A binder to this site on hydroxymyristoyl-ACP dehydratase from Desulfosarcina faces a mixed surface. Oily side chains lie beside backbone groups and charges, and covering the former risks stripping water from the latter. The structures and binding outcomes described here are computed predictions, not experimental measurements.

The target sequence is: MWYEMKIRTMPDSTDRVAEATIAPDSPWFDGHFPNQPVLPGIAQLEMVFDLIRRYASRPLRIAEVSRVRFKRMIVPEDRVTIVATPRPANANVYTFRLEKADGLVTTGTMTVETTTEETDN

The starting nanobody, numbered sequentially along its chain, is: QVQLVESGGGSVQAGGSLRLSCAASGSTSLVFAAAWFRQAPGKGREGVAVIDNFPYYADAVKGRFTISQDNAKNTLYLQMNSLKPEDTAMYYCAARGLGFRSPGINTPDGMNYWGQGTQVTVSS

The two are predicted to dock like this:
Amino acid sequence: MWYEMKIRTMPDSTDRVAEATIAPDSPWFDGHFPNQPVLPGIAQLEMVFDLIRRYASRPLRIAEVSRVRFKRMIVPEDRVTIVATPRPANANVYTFRLEKADGLVTTGTMTVETTTEETDN
Amino acid sequence: QVQLVESGGGSVQAGGSLRLSCAASGSTSLVFAAAWFRQAPGKGREGVAVIDNFPYYADAVKGRFTISQDNAKNTLYLQMNSLKPEDTAMYYCAARGLGFRSPGINTPDGMNYWGQGTQVTVSS
Repeated sequence: MWYEMKIRTMPDSTDRVAEATIAPDSPWFDGHFPNQPVLPGIAQLEMVFDLIRRYASRPLRIAEVSRVRFKRMIVPEDRVTIVATPRPANANVYTFRLEKADGLVTTGTMTVETTTEETDN
Repeated sequence: QVQLVESGGGSVQAGGSLRLSCAASGSTSLVFAAAWFRQAPGKGREGVAVIDNFPYYADAVKGRFTISQDNAKNTLYLQMNSLKPEDTAMYYCAARGLGFRSPGINTPDGMNYWGQGTQVTVSS
């Protein structure tokens, strides 16, 4: 795991919430295009999926990602809050956001589905 | 599966410009990051530009090359201006699909789809 995720219990909400700290020696910064280590958007989406699948009783895969908006960069040592909320009409569809102390980082929608394959990508 | 096809390579004099294109087809809905890599003779494959949430550039090309994409056409571009002989290389389009678990997107190991490459030759 190239980051540490700490789950936050939300007893009165369907929100799935975690906090993550991005290590300066993360492999996402290896071979980087010079001087400005920035966490890629695809790595942020992997964190959202990790949060969603932590609550799953069966293996999941990402079926779709849509309406993704990147507003701020994430850099090494940032503390990031990840929120994924299942839609009431379809619990396989999650709206998600990432936040840090100075504001909103990323928003979007992720659709997951159960799979018969148990792979650790 | 995803297929990537590059075009737009060729020969040009130093100081000239070229625009590379990369058309993506197949199961592109889960492709989220795309990049240009290049390989000069006798050297390893190196990153040139990556686009994901923001564009990222190698120092050697910053200010001269621009990566962009047209989501409606599933096409990635590399505009190369002020070309130098040291830009001579085979240029590869690459993409990263969601769920691929490898090191970051700044090295060849971080990409799981590759084109066949297009040659760029810059003469003095």

The first candidate carries F32A+Y56R. In the binder's CDR1 loop, Phe32 lies against target Ile42, Leu45, Val68 and Phe70, while Tyr56 in CDR2 meets target Phe33 and Val38. The pair is predicted to impair binding. No reliable pose emerges. Losing two aromatic rings plausibly costs hydrophobic contact, but neither replacement can be blamed alone.

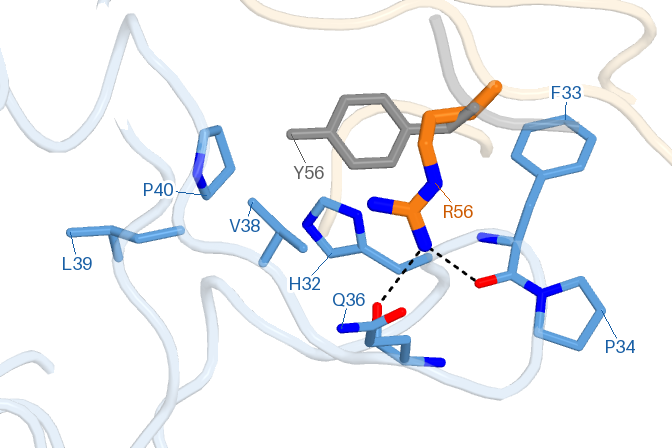
Y56R beside target Phe33 and Val38, with the old side chain gray, the new one orange and target residues blue. Each close-up shows one of several predicted models, with close polar atoms joined by dashes; the text goes by what most predictions agree on, which may be fewer bonds.

G99K+R101F+G104K alters CDR3, where Gly99 and Arg101 have no steady partner and Gly104 shares a backbone hydrogen bond with target Pro27. This candidate ranks lower and cannot be placed with confidence. Glycine permits unusual backbone angles, so the lysines may distort the loop.

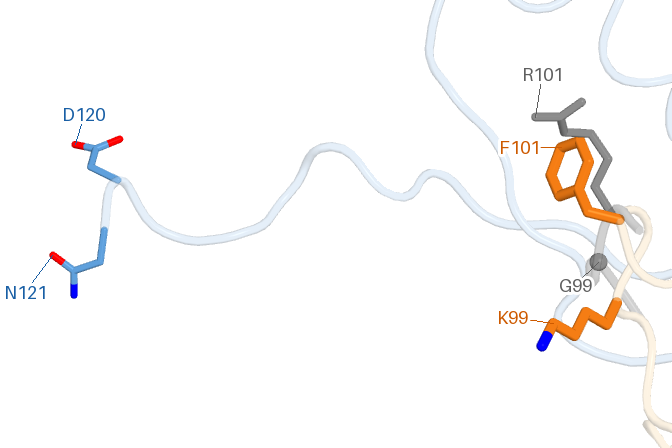
R101F and G99K with target Asp120 and Asn121.

D52G+Y56R+R101S revisits binder positions 56 and 101 and replaces CDR2's Asp52, which rests on target Pro40 and Gly41 and hydrogen-bonds to the backbone of Gly41 and Ile42. The combination is predicted to be damaging. Its pose is uncertain, although glycine clearly has no side chain to make those bonds.

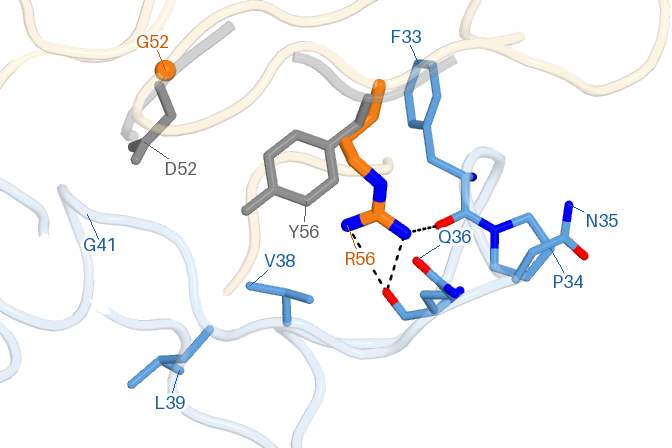
Y56R and D52G near target Phe33, Val38 and Gly41.

F32L+R101S+T107L changes the binder's Phe32 on the hydrophobic patch, the unengaged Arg101, and Thr107, which grazes target Asp30 and Gly31. It ranks far worse, and leaves no dependable structure to explain why.

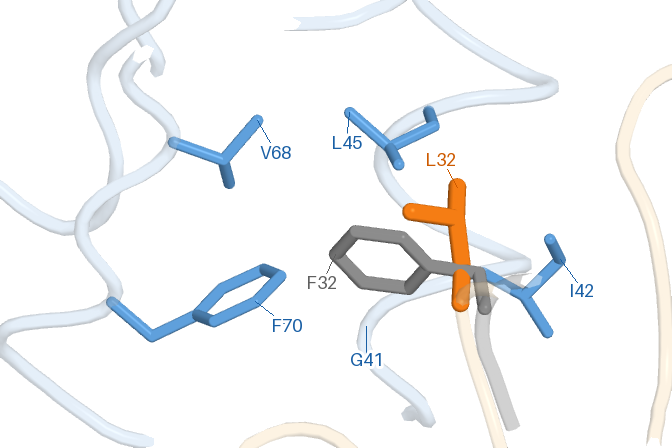
F32L among target Ile42, Leu45, Val68 and Phe70.

F32I+F54M replaces the same CDR1 ring together with CDR2's Phe54, which leans on target Met73. This is predicted to destabilize the complex, and the pose is again unresolved. Alanine, leucine and isoleucine at binder position 32 have all accompanied losses, suggesting that the ring matters, though none is tested alone.

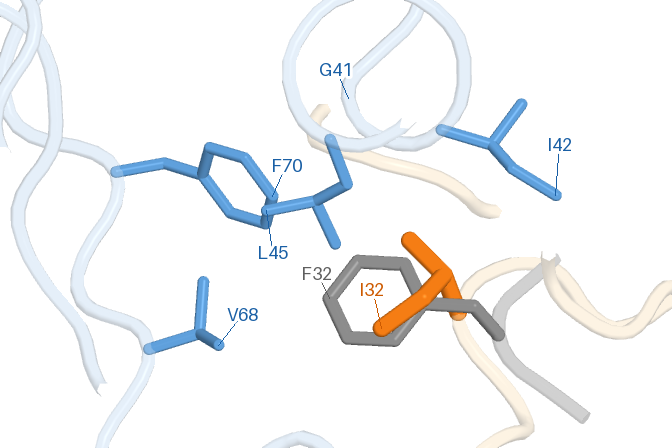
F32I facing target Ile42, Leu45 and Phe70.

In N53S+A58L, both in CDR2, Asn53 starts against target Gly41 and Phe70, and Ala58 against target Phe33. The pair is predicted to be tolerated, ranking about the same, so the starting sequence remains the working design. Ser53 keeps only Phe70, Leu58 has no steady partner, and binder Ile105 leaves target Pro40. These contacts appear dispensable here.

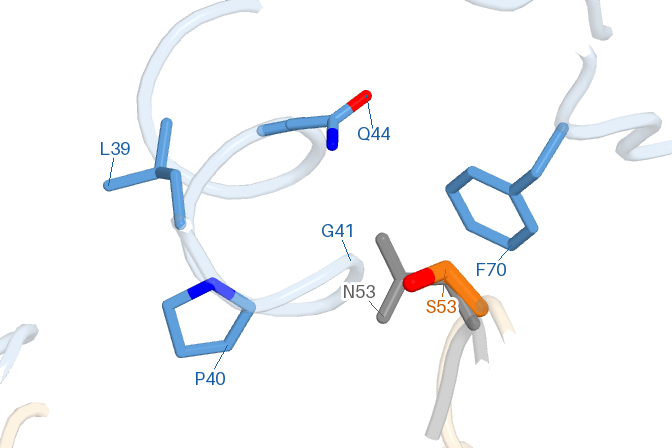
N53S beside target Gly41 and Phe70.

Y56L+G97K replaces binder Tyr56, on target Phe33 and Val38, and CDR3's Gly97, which brushes target Ile42. The candidate ranks higher and becomes the working design. Leu56 retains Phe33, while Lys97 still only skims Ile42. A smaller hydrophobic residue seems sufficient at position 56, but the contacts do not explain the gain.

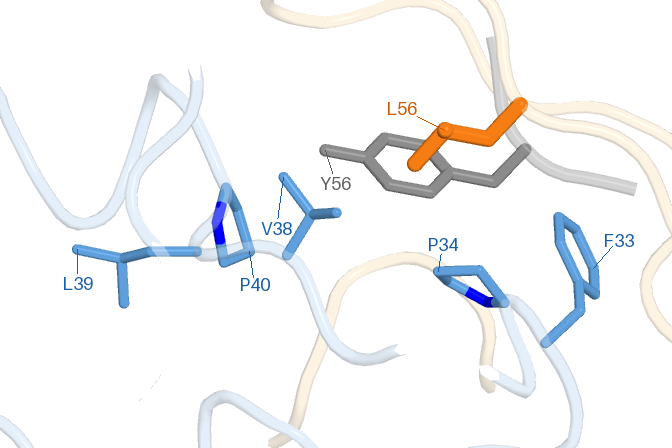
Y56L next to target Phe33 and Val38.

D52E+T107V lengthens the acid bonded to the backbone of target Gly41 and Ile42, and changes binder Thr107, now against target Gly31. It is predicted to impair binding. Glu52 keeps the hydrogen bonds and Val107 meets target Asp30, but binder Asn53 loses a bond to the target's Leu39 backbone and Ala58 leaves target Phe33. The longer side chain may displace CDR2.

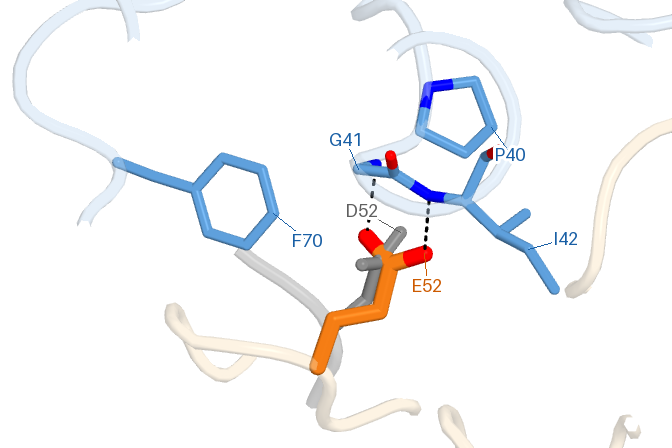
D52E at target Pro40, Gly41 and Ile42.

D52G+D59N+F100L removes that same acid's side chain and alters binder Asp59, which has no steady partner, and Phe100, which grazes target Glu46. The result ranks lower. Gly52, Asn59 and Leu100 make only glancing contacts. Binder Asn53 picks up a bond to the target's Gly41 backbone, apparently without making up for those lost.

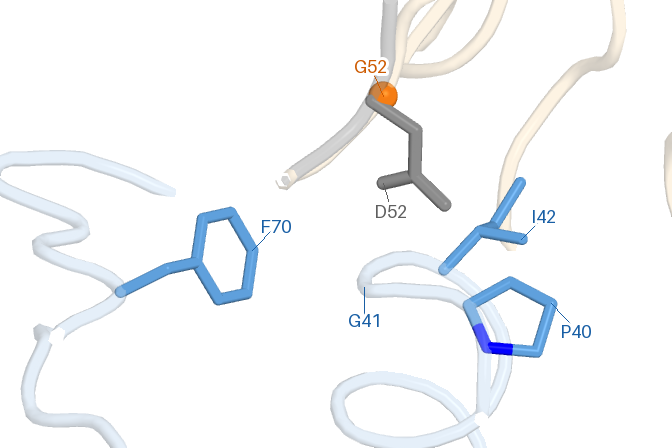
D52G with target Gly41, Ile42 and Phe70.

D52G+L56Y pairs the removal of Asp52's hydrogen-bonding side chain with a return to tyrosine where binder Leu56 touches target Phe33. It is predicted to be strongly damaging. Gly52 has no steady contact, while Tyr56 lies on target Phe33 and Pro34. Losing the polar anchor while partly undoing the earlier gain may compound the cost.

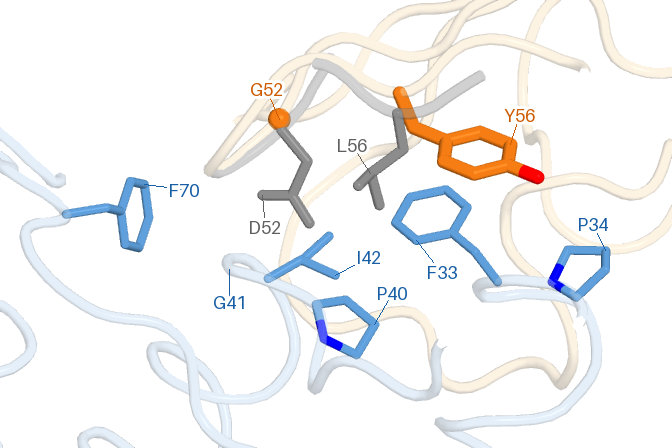
D52G and L56Y near target Phe33, Pro34 and Gly41.

L30T+V50A+Y57W involves binder Leu30, on target Ile62, and binder Val50 and Tyr57, which touch target Phe33 firmly and faintly, respectively. This candidate ranks far lower. No trustworthy pose results, so thinner hydrophobic contact is only a possible explanation.

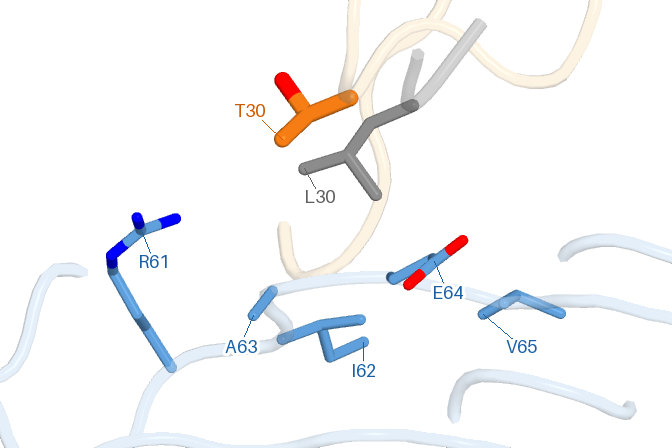
L30T beside target Ile62 and Glu64.

Next comes F54P+R101K. In the working design, Phe54 covers target Phe70, Arg72 and Met73, while Arg101 now lies on target Trp2 and Trp28 and forms salt bridges with Glu46 and Asp50, near the like charge of target Arg53. The pair is predicted to destabilize the complex. Pro54 keeps only Met73, and Lys101, still near Arg53, keeps only the Asp50 bridge. Binder Asp52 and Asn53 also lose hydrogen bonds. Proline may bend CDR2, and lysine lacks the flat guanidinium group that suits both rings and acids.

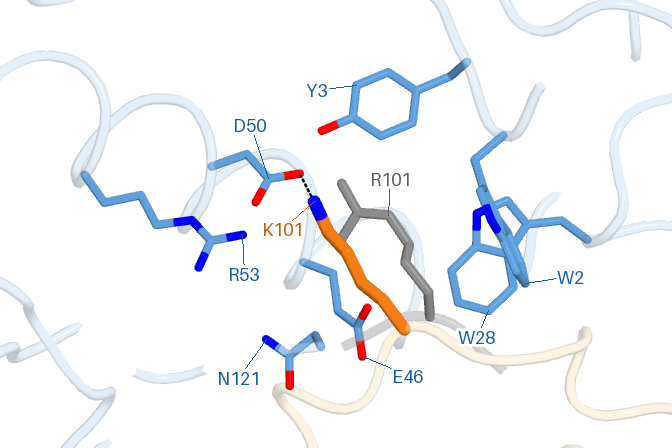
R101K among target Trp2, Trp28, Glu46, Asp50 and Arg53.

P103A+N106Y changes CDR3's Pro103, which skims target Trp2, Pro27 and Asp30, and Asn106, which sits on target Gly31 and Phe33. Predicted to improve binding, it becomes the working design. Ala103 remains peripheral, but Tyr106 spreads across target Phe29, Gly31, Phe33 and Pro40, with hydrogen bonds to the backbone of His32 and Val38. A ring tipped with a hydroxyl suits this mixed surface and probably outweighs losses at binder Ala58 and Gly104, although Ala103 may also contribute.

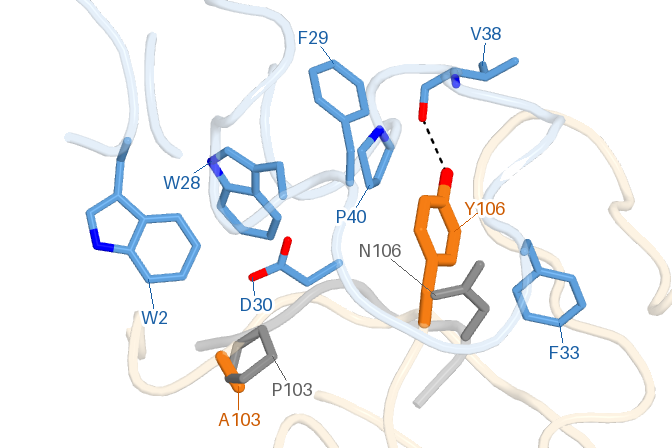
N106Y and P103A with target Trp28, Phe29, Phe33 and Val38.

F32I+N53D+A103P alters binder Phe32, now on target Leu45; Asn53, on target Gly41 and Phe70; and Ala103, lightly touching target Trp2 and Trp28. It ranks far worse. Ile32 reaches both Ile42 and Leu45 on the target, Asp53 keeps only Phe70, and Pro103 stays marginal. The contacts hardly explain so large a drop, but losing the ring and placing a charge beside Phe70 could both be costly.

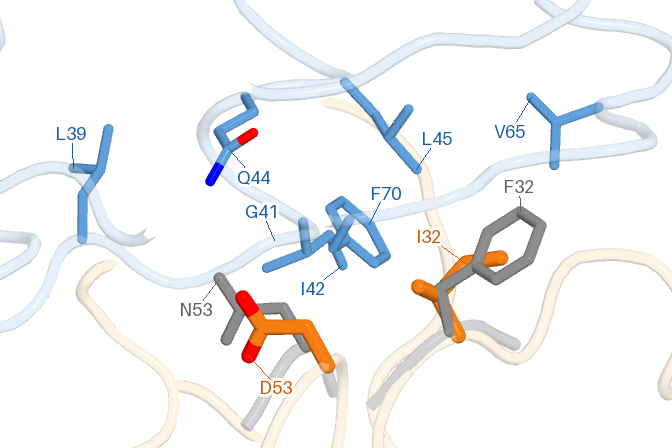
F32I and N53D near target Ile42, Leu45 and Phe70.

D52S+L56V+D59E acts on CDR2, where Asp52 bonds to the backbone of target Gly41 and Ile42, Leu56 now meets target Gln36, and Asp59 brushes target Asn35. The set is predicted to be advantageous and is carried forward. Ser52 preserves the hydrogen bonds, Val56 touches target Phe33, and Glu59 stays peripheral. Binder Asn53 gains a bond to target Gly41, and binder Ala33 reaches target Ile42. Smaller side chains may let the binder settle closer, though no replacement earns the credit alone.

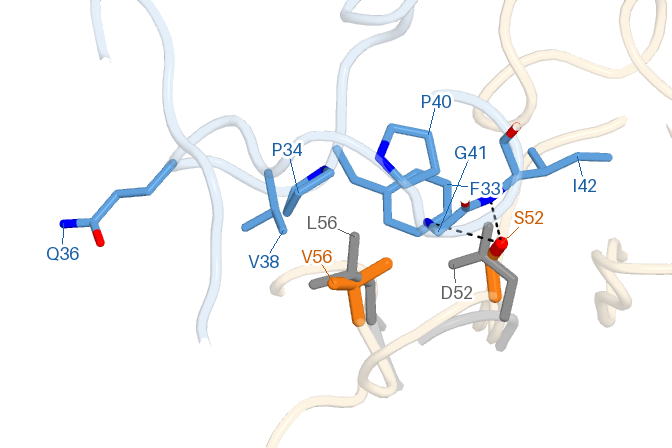
D52S and L56V beside target Phe33, Pro40, Gly41 and Ile42.

This working design is the best overall and ranks far better than the start in predicted binding. It carries D52S+Y56V+D59E+G97K+P103A+N106Y.

Its sequence is: QVQLVESGGGSVQAGGSLRLSCAASGSTSLVFAAAWFRQAPGKGREGVAVISNFPVYAEAVKGRFTISQDNAKNTLYLQMNSLKPEDTAMYYCAARKLGFRSAGIYTPDGMNYWGQGTQVTVSS

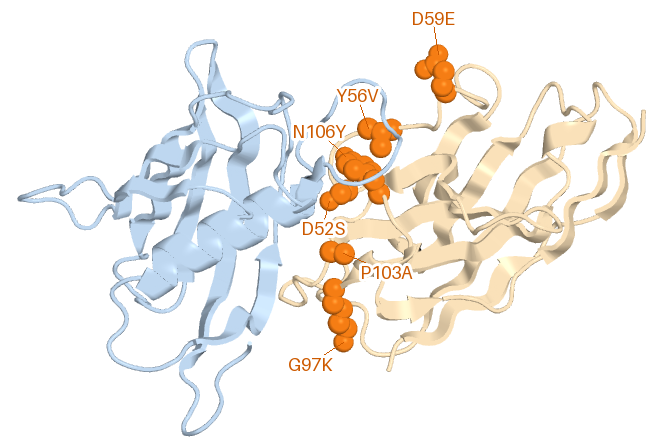
The final complex, with the target pale blue, the binder pale orange and side chains that differ from the start as orange spheres.

The predictions favor hydrophobic cover for target Ile42, Leu45 and Ile62, supplied by binder Leu30, Phe32 and Leu98, and an aromatic residue at binder position 54 over target Phe70 to Met73. At binder position 52 they favor a short side chain that hydrogen-bonds to the target backbone, with no need for a charge, supported by a neutral polar residue at 53. Around target Phe33 they favor a compact hydrophobic residue at binder position 56 and tyrosine at 106, while arginine at 101 suits the target's neighboring tryptophans and acids.

They disfavor removing the binder's rings at 32 and 54, glycine or glutamate at 52, aspartate at 53, arginine at 56, and replacing Arg101. Because every candidate combines replacements, each of these preferences remains an inference.